# Minibinder variants against a Corynebacterium DUF3168 domain-containing protein

The target is a DUF3168 domain-containing protein from Corynebacterium.

Target sequence: MIPVPYTTQDIAVAELEAAVEVPVSTEMPQPRPSQHIVLSRIGGGPRSIATNDPRFLIECYAPDALEAEALAEKAQHAWVHLRGNGIVRGYTDNNLAPYPSPDVEHTRFQFTGALKLRL

Starting binder sequence: SKAAVRAFFKGLALLVLDDLYKDLDKVIKENPGESEEVIEKLIAEKDREADERMANLEVQQRETLALMN

A model of the two together, with the target as the first chain:
């Protein structure tokens, strides 16, 4: 039986938002908060008989580079400490870096990572 | 039946996962002063070991099902 998902994105959003206490969403929010995170599924999937490891892009936005980097570092730290309620662990690709933002009022830092989830 | 075999191996895989949860908790609790880099390396090794155990169960499941044909 394929369960009706609360999607892996929903899990990632809820747990990361609780840990970093800034808005986390799967689409660009309107209106945009001064600081926020956009989280996108970029791949991954079933890992074993009992686990699923979806992979995500985590985009961290803030008004300037210092704030965006700080938010991204906080998010990466929170990500690797996620566990419980189906999450075994979060892990990252150690690729946190700045990226150009199309919006001049925000700066973006981002990283990629995965969650190991119980099936 | 084949369904029963699959359920049995799924149960064993969930036990491996329970062991992994315990191993990760132990790593965190027993190394409170270590750098995050060291902790992540220890956690990754436990994760790898669990994946290996899961892969072995998948092989055993496949072999068991093949004997039932």
């Amino acid at each position: 039986m394929i369960p009706v998902p609360y999607t892996t994105q929903d899990i990632a959003v809820a747990e990361l938002e609780a840990a970093v206490e800034v808005p986390v969403s799967t689409e660009m929010p309107q209106p945009r908060p001064s600081q926020h995170i956009v989280l996108s599924r970029i791949g991954g999937g079933p890992r074993s008989i009992a686990t699923n490891d979806p992979r995500f892009l985590i985009e961290c936005y803030a008004p300037d580079a210092l704030e965006a980097e700080a938010l991204a570092e906080k998010a990466q730290h929170a990500w690797v400490h996620l566990r419980g309620n189906g999450i075994v662990r979060g892990y990252t690709d150690n690729n946190l870096a700045p990226y150009p933002s199309p919006d001049v009022e925000h700066t973006r830092f981002q990283f990629t990572g995965a969650l190991k989830l119980r099936l | 039946s084949k369904a029963a075999v699959r359920a049995f191996f799924k149960g064993l895989a969930l036990l491996v996962l329970d062991d992994l949860y315990k191993d990760l908790d132990k790593v965190i609790k027993e190394n409170p002063g270590e750098s995050e880099e060291v902790i992540e390396k220890l956690i990754a090794e436990k994760d790898r070991e669990a994946d290996e155990r899961m892969a072995n169960l998948e092989v055993q499941q496949r072999e068991t099902l093949a004997l039932m044909n």

Every structure and effect described here comes from computational prediction of the interface, not from measurement.

## Trial 1: A13K and L17F

Together, A13K and L17F in the binder's first helix are predicted to be very damaging. In the starting design, Ala13 rests against target Ile49, and Leu17 sits among target Thr51, Val88 and Arg118. The variant cannot be placed reliably. The larger side chains may not fit, but neither can be blamed separately.

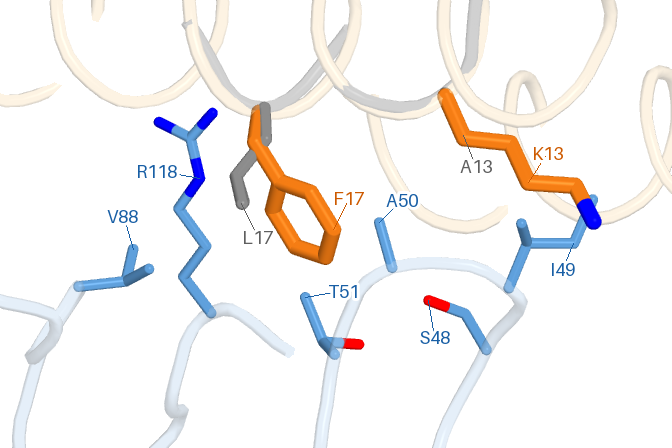
A13K and L17F overlaid on the earlier pose near target Ile49, Thr51, Val88 and Arg118, with old side chains gray, new ones orange and target residues blue. Only one of the repeated predictions is pictured each time, with dashes for its possible hydrogen bonds; the text counts only contacts that most of the models share.

## Trial 2: D51G

With D51G in the second helix, the design is predicted to bind far more weakly. Asp51 forms salt bridges with target Arg47 and Lys116, and without it no dependable binding arrangement emerges. Glycine cannot pair with those positive charges and may also loosen the helix.

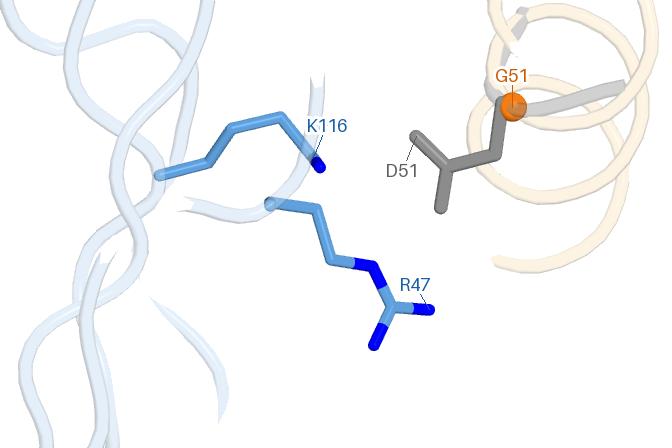
D51G overlaid on the earlier pose, beside target Arg47 and Lys116.

## Trial 3: L17H and Y21E

The first-helix pair L17H and Y21E is computed to be unfavorable. Leu17 and Tyr21 both touch target Val88, and Tyr21 also makes a backbone hydrogen bond with target Arg83. The variant's placement is uncertain. Polar histidine may suit leucine's packed site poorly, although this trial does not separate the changes.

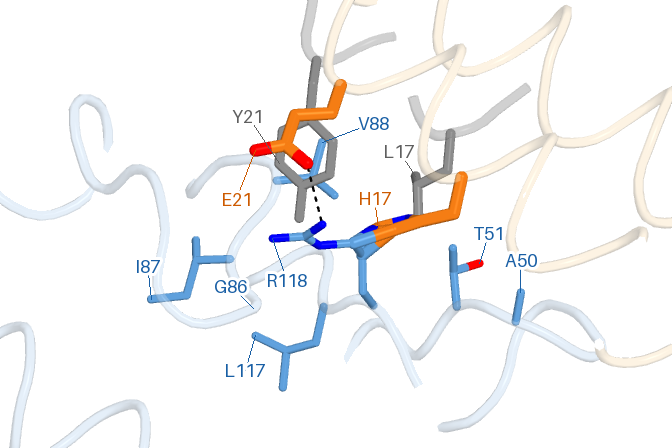
L17H and Y21E near target Ala50, Thr51, Val88 and Arg118.

## Trial 4: A13V and D25S

A variant carrying A13V and D25S, both in the first helix, is expected to be a weaker binder. Valine adds bulk where Ala13 meets target Ile49, while serine cannot reproduce the salt bridge from Asp25 to target Arg83. Either could matter, and the modelled complex is too uncertain to show new contacts.

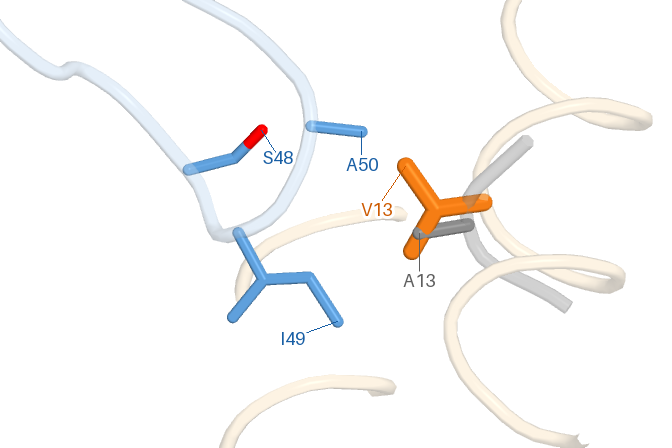
A13V beside target Ser48, Ile49 and Ala50.

## Trial 5: L14Q

L14Q in the first helix is predicted to be harmless but offers no gain, so it is not kept. Leu14 lies against target Arg118, whereas glutamine hydrogen-bonds to that residue and to the backbone of target Leu119. Binder Lys10 meanwhile loses contact with target Ile49 and Ala50, perhaps offsetting the new bonds.

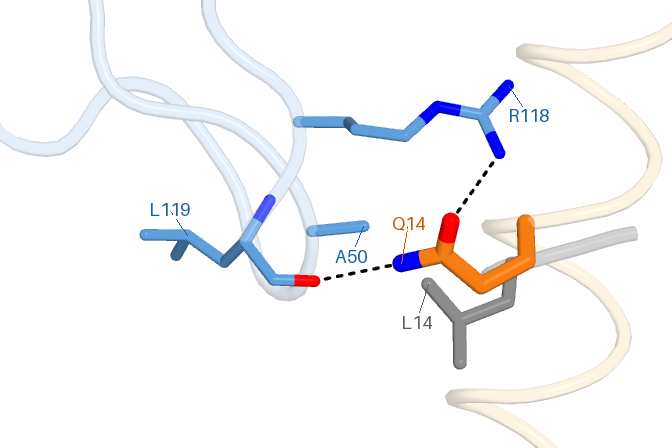
L14Q with target Ala50, Arg118 and Leu119.

## Trial 6: L20M

The first-helix change L20M is computed to be neutral and is set aside. Methionine preserves leucine's contact with target Val88 and also reaches target Lys116, while binder Leu24 loses its packing against target Arg89. Either hydrophobic side chain seems adequate here.

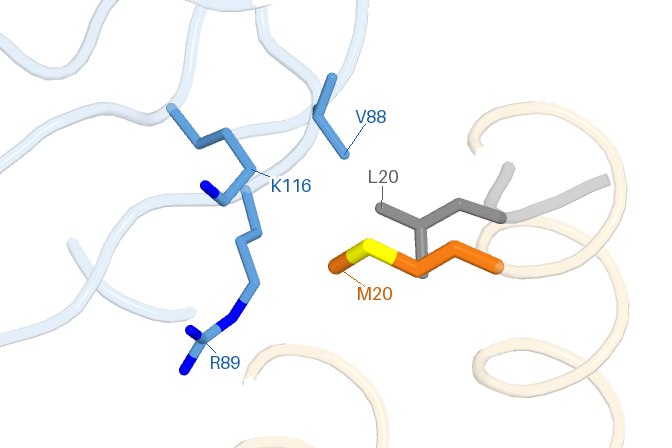
L20M near target Val88, Arg89 and Lys116.

## Trial 7: D51F

D51F is predicted to be very harmful, and the variant has no reliable placement. Like glycine, phenylalanine cannot form salt bridges with target Arg47 and Lys116. When both a tiny and a bulky replacement fare badly, the missing carboxylate is the likeliest shared cause.

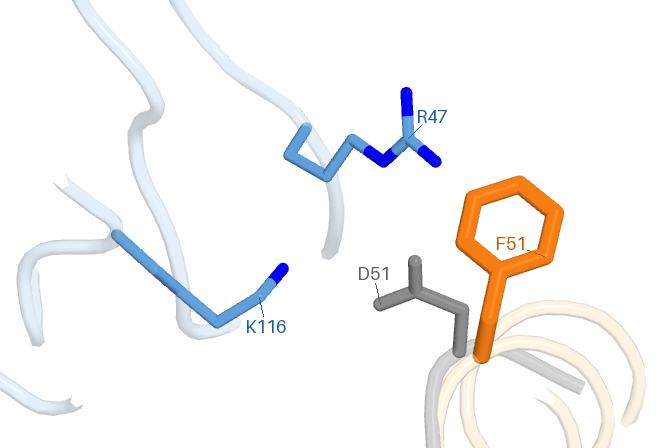
D51F overlaid on the earlier pose, beside target Arg47 and Lys116.

## Trial 8: I28K

With I28K in the first helix, the binder is predicted to bind much more tightly, and it becomes the best design so far. Ile28 only grazes target Arg83, Lys28 finds no consistent partner, and binder Tyr21 loses its backbone hydrogen bond with that arginine. These contacts do not explain the gain, though lysine may suit an exposed position better.

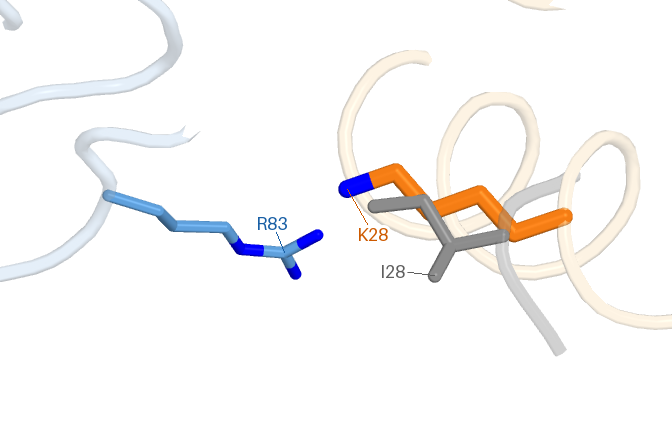
I28K near target Arg83.

## Trial 9: L24W

Added to the Lys28 design, L24W is computed to be strongly unfavorable. Leu24, in the first helix, lightly brushes target Arg83, Val88 and Arg89. Tryptophan packs against the first two, and binder Asp18 gains a salt bridge to target Arg118. However, target Arg83 loses its packing with binder Tyr21 and its salt bridge with binder Asp25, and binder Lys10 leaves target Ala50. The large ring probably displaces useful neighbors.

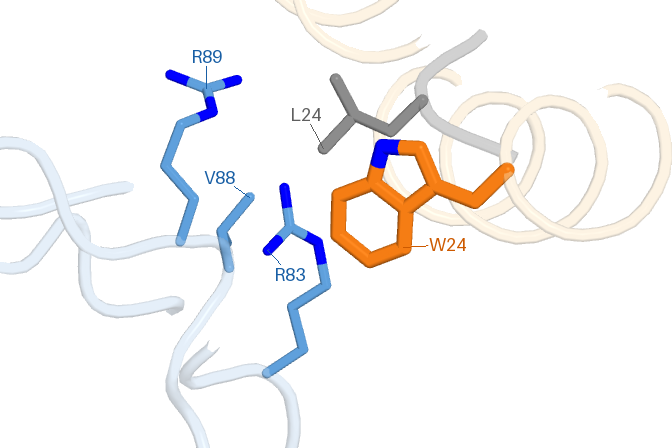
L24W among target Arg83, Val88 and Arg89.

## Trial 10: E36N

E36N in the second helix is expected to give a weaker binder than the best design so far. Both glutamate and asparagine hydrogen-bond to target His77, so the contacts leave the decline unexplained.

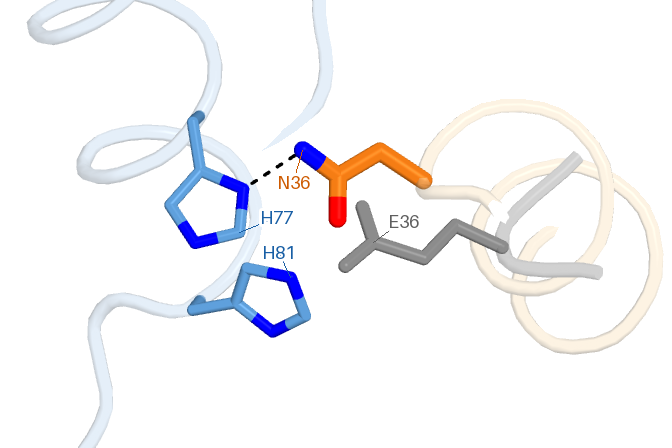
E36N with target His77 and His81.

## Trial 11: Y21E and L24I

Combining Y21E and L24I is predicted to be advantageous, and both join Lys28 in the best design so far. Tyr21 lies against target Arg83 and Val88, whereas Glu21 keeps the Arg83 contact and forms salt bridges with target Arg83 and Arg118. Ile24 packs against target Arg89, which leucine only brushed.

Elsewhere, binder Asp18 pairs with target Arg118, binder Leu20 reaches target Lys116, and binder Lys28 hydrogen-bonds to target His81. Better charge matching plausibly contributes. The result also casts suspicion on L17H in trial 3, although the surrounding sequence differs.

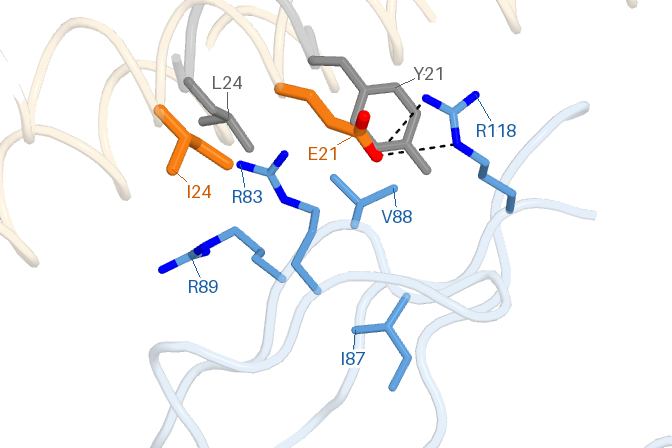
Y21E and L24I near target Arg83, Val88, Arg89 and Arg118.

## Trial 12: A13V and E21Y

A13V together with the reversal E21Y is predicted to be severely damaging. Val13 touches target Ala50 as well as Ile49, and binder Met54 gains target Thr51, but binder Lys10 and Leu17 lose contact with that alanine. Tyr21 still touches target Arg83 but gives up both salt bridges, and the bond from binder Lys28 to target His81 disappears. Crowding and lost charge pairing may both contribute.

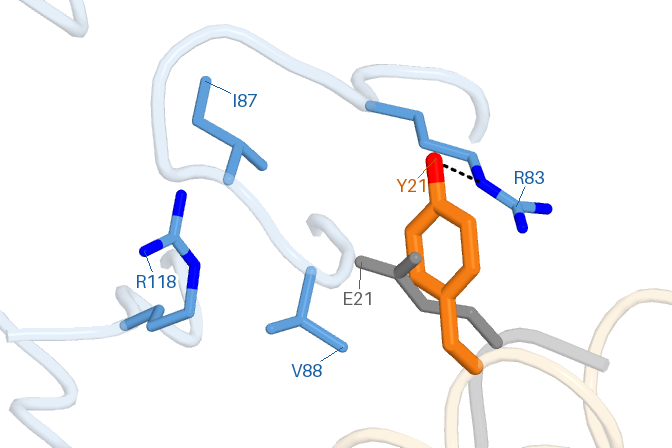
E21Y with target Arg83, Ile87, Val88 and Arg118.

## Trial 13: I43Q

The second-helix change I43Q is computed to be unfavorable. Ile43 packs against target Arg89, which glutamine scarcely reaches. Binder Glu40 also loses its salt bridge to that arginine and its contact with target Val80, while binder Lys28 releases target His81. Isoleucine may hold the arginine's hydrocarbon stem in position for charge pairing.

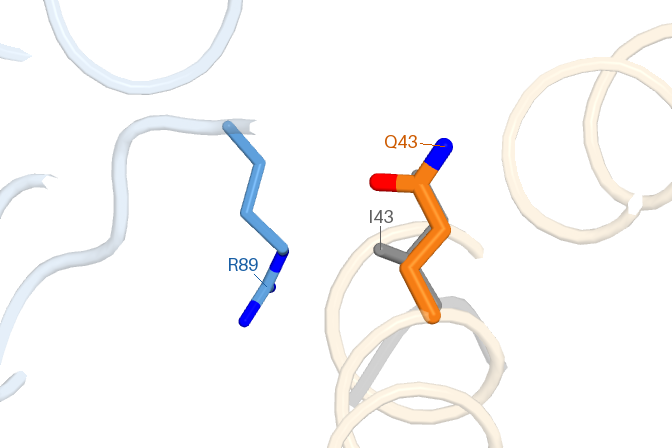
I43Q beside target Arg89.

## Trial 14: E21Y

With E21Y alone, the design is predicted to bind more weakly. Tyrosine regains target Val88 but forfeits the salt bridges to target Arg83 and Arg118. The links from binder Asp18 to target Arg118 and from binder Lys28 to target His81 also vanish. This isolates a benefit from Glu21 and suggests that A13V adds its own harm to the larger decline in trial 12.

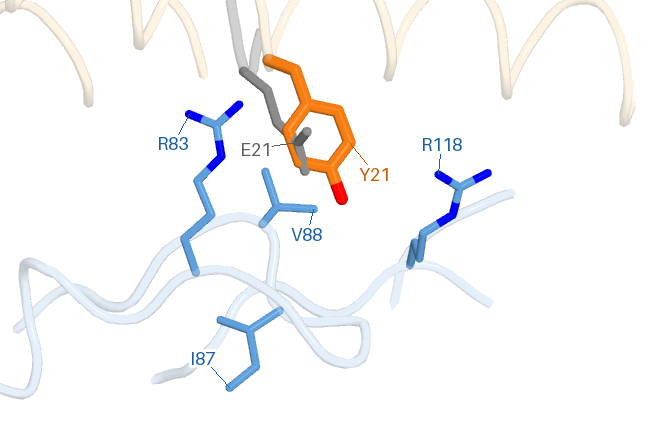
E21Y near target Arg83, Ile87, Val88 and Arg118.

## Trial 15: M54I

M54I in the second helix is predicted to be helpful and is carried into the best design so far. Met54 rests on target Ser48 and Ala50, whereas isoleucine only skims target Ser48, Ile49 and Thr51. Binder Leu14 replaces binder Lys10 against target Ala50. The shorter side chain may let its neighbors settle, but the contacts give no clear explanation.

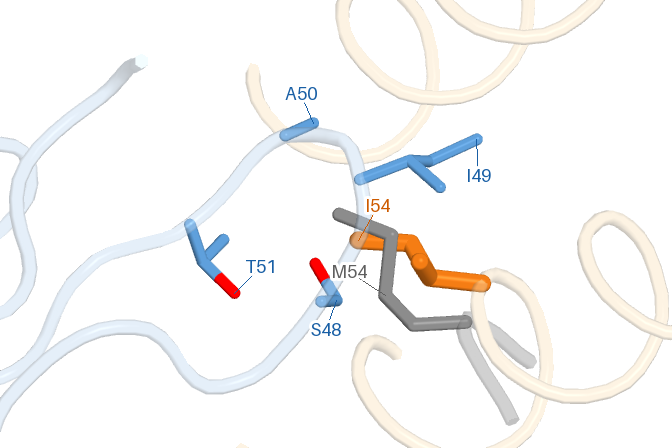
M54I beside target Ser48, Ile49, Ala50 and Thr51.

## Trial 16: E36R

The charge reversal E36R is predicted to be tolerated, with no real gain, and is not kept. Glu36 now hydrogen-bonds to target His77 and His81, while arginine makes only glancing contact with target Glu73, Gln76, His77 and Val80. Binder Asp47 also loses its packing against target Arg89. Evidently the model does not require negative charge at position 36.

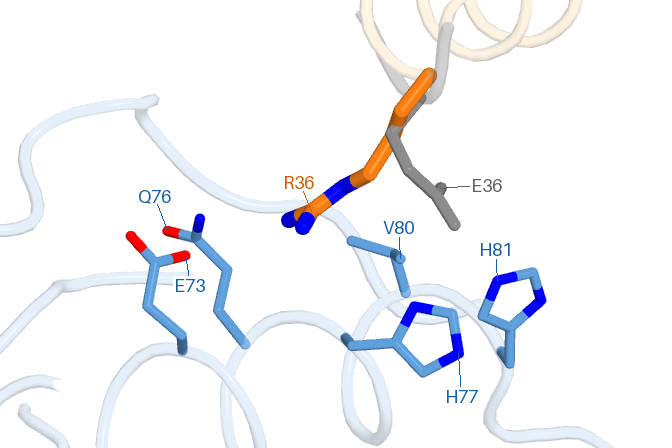
E36R near target Glu73, Gln76, His77, Val80 and His81.

## Trial 17: E36D

E36D is computed to make little difference, so Glu36 stays. Aspartate keeps both histidine hydrogen bonds and packs against target His77 and Val80. Binder Glu40 trades its contacts with target Val80 and Arg89 for a hydrogen bond to the backbone of target Thr92, so gains and losses may cancel.

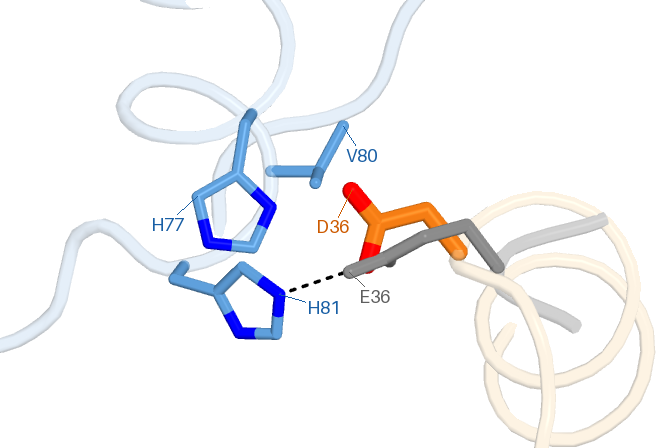
E36D with target His77, Val80 and His81.

## The final design

The overall best design comes from trial 15. It carries Y21E, L24I, I28K and M54I, has a confidently modelled interface, and is predicted to bind far more tightly than the start.

Final binder sequence: SKAAVRAFFKGLALLVLDDLEKDIDKVKKENPGESEEVIEKLIAEKDREADERIANLEVQQRETLALMN

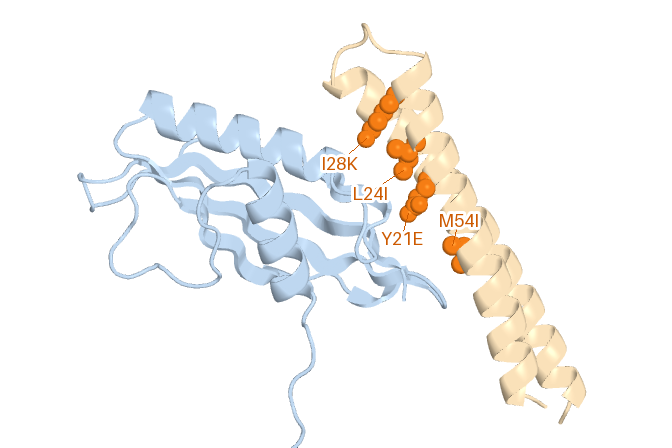
The whole final complex, with the target pale blue, the binder pale orange and side chains that differ from the start as orange spheres.

## What this target wants from a binder

The predictions favor acidic side chains facing the target's basic residues. The best-supported are binder Asp51, against target Arg47 and Lys116, and binder Glu21, against target Arg83 and Arg118. Binder Asp18, Asp25, Glu40 and Asp47 add further salt bridges, though none is tested alone.

Among these charges, the predictions favor modestly sized hydrophobic residues: binder Ala13 against target Ile49, binder Leu17 and Leu20 against target Val88, and binder Ile24 and Ile43 against target Arg89. They also prefer lysine at binder position 28 and isoleucine at 54, for less clear reasons. Position 14 accepts glutamine, 20 accepts methionine, and 36 accepts aspartate or arginine, although asparagine there fares worse in an earlier design.

The changes to avoid in the binder are removing the acid at 21 or 51, placing tryptophan at 24 or glutamine at 43, and probably enlarging Ala13 or replacing Leu17 with a ring.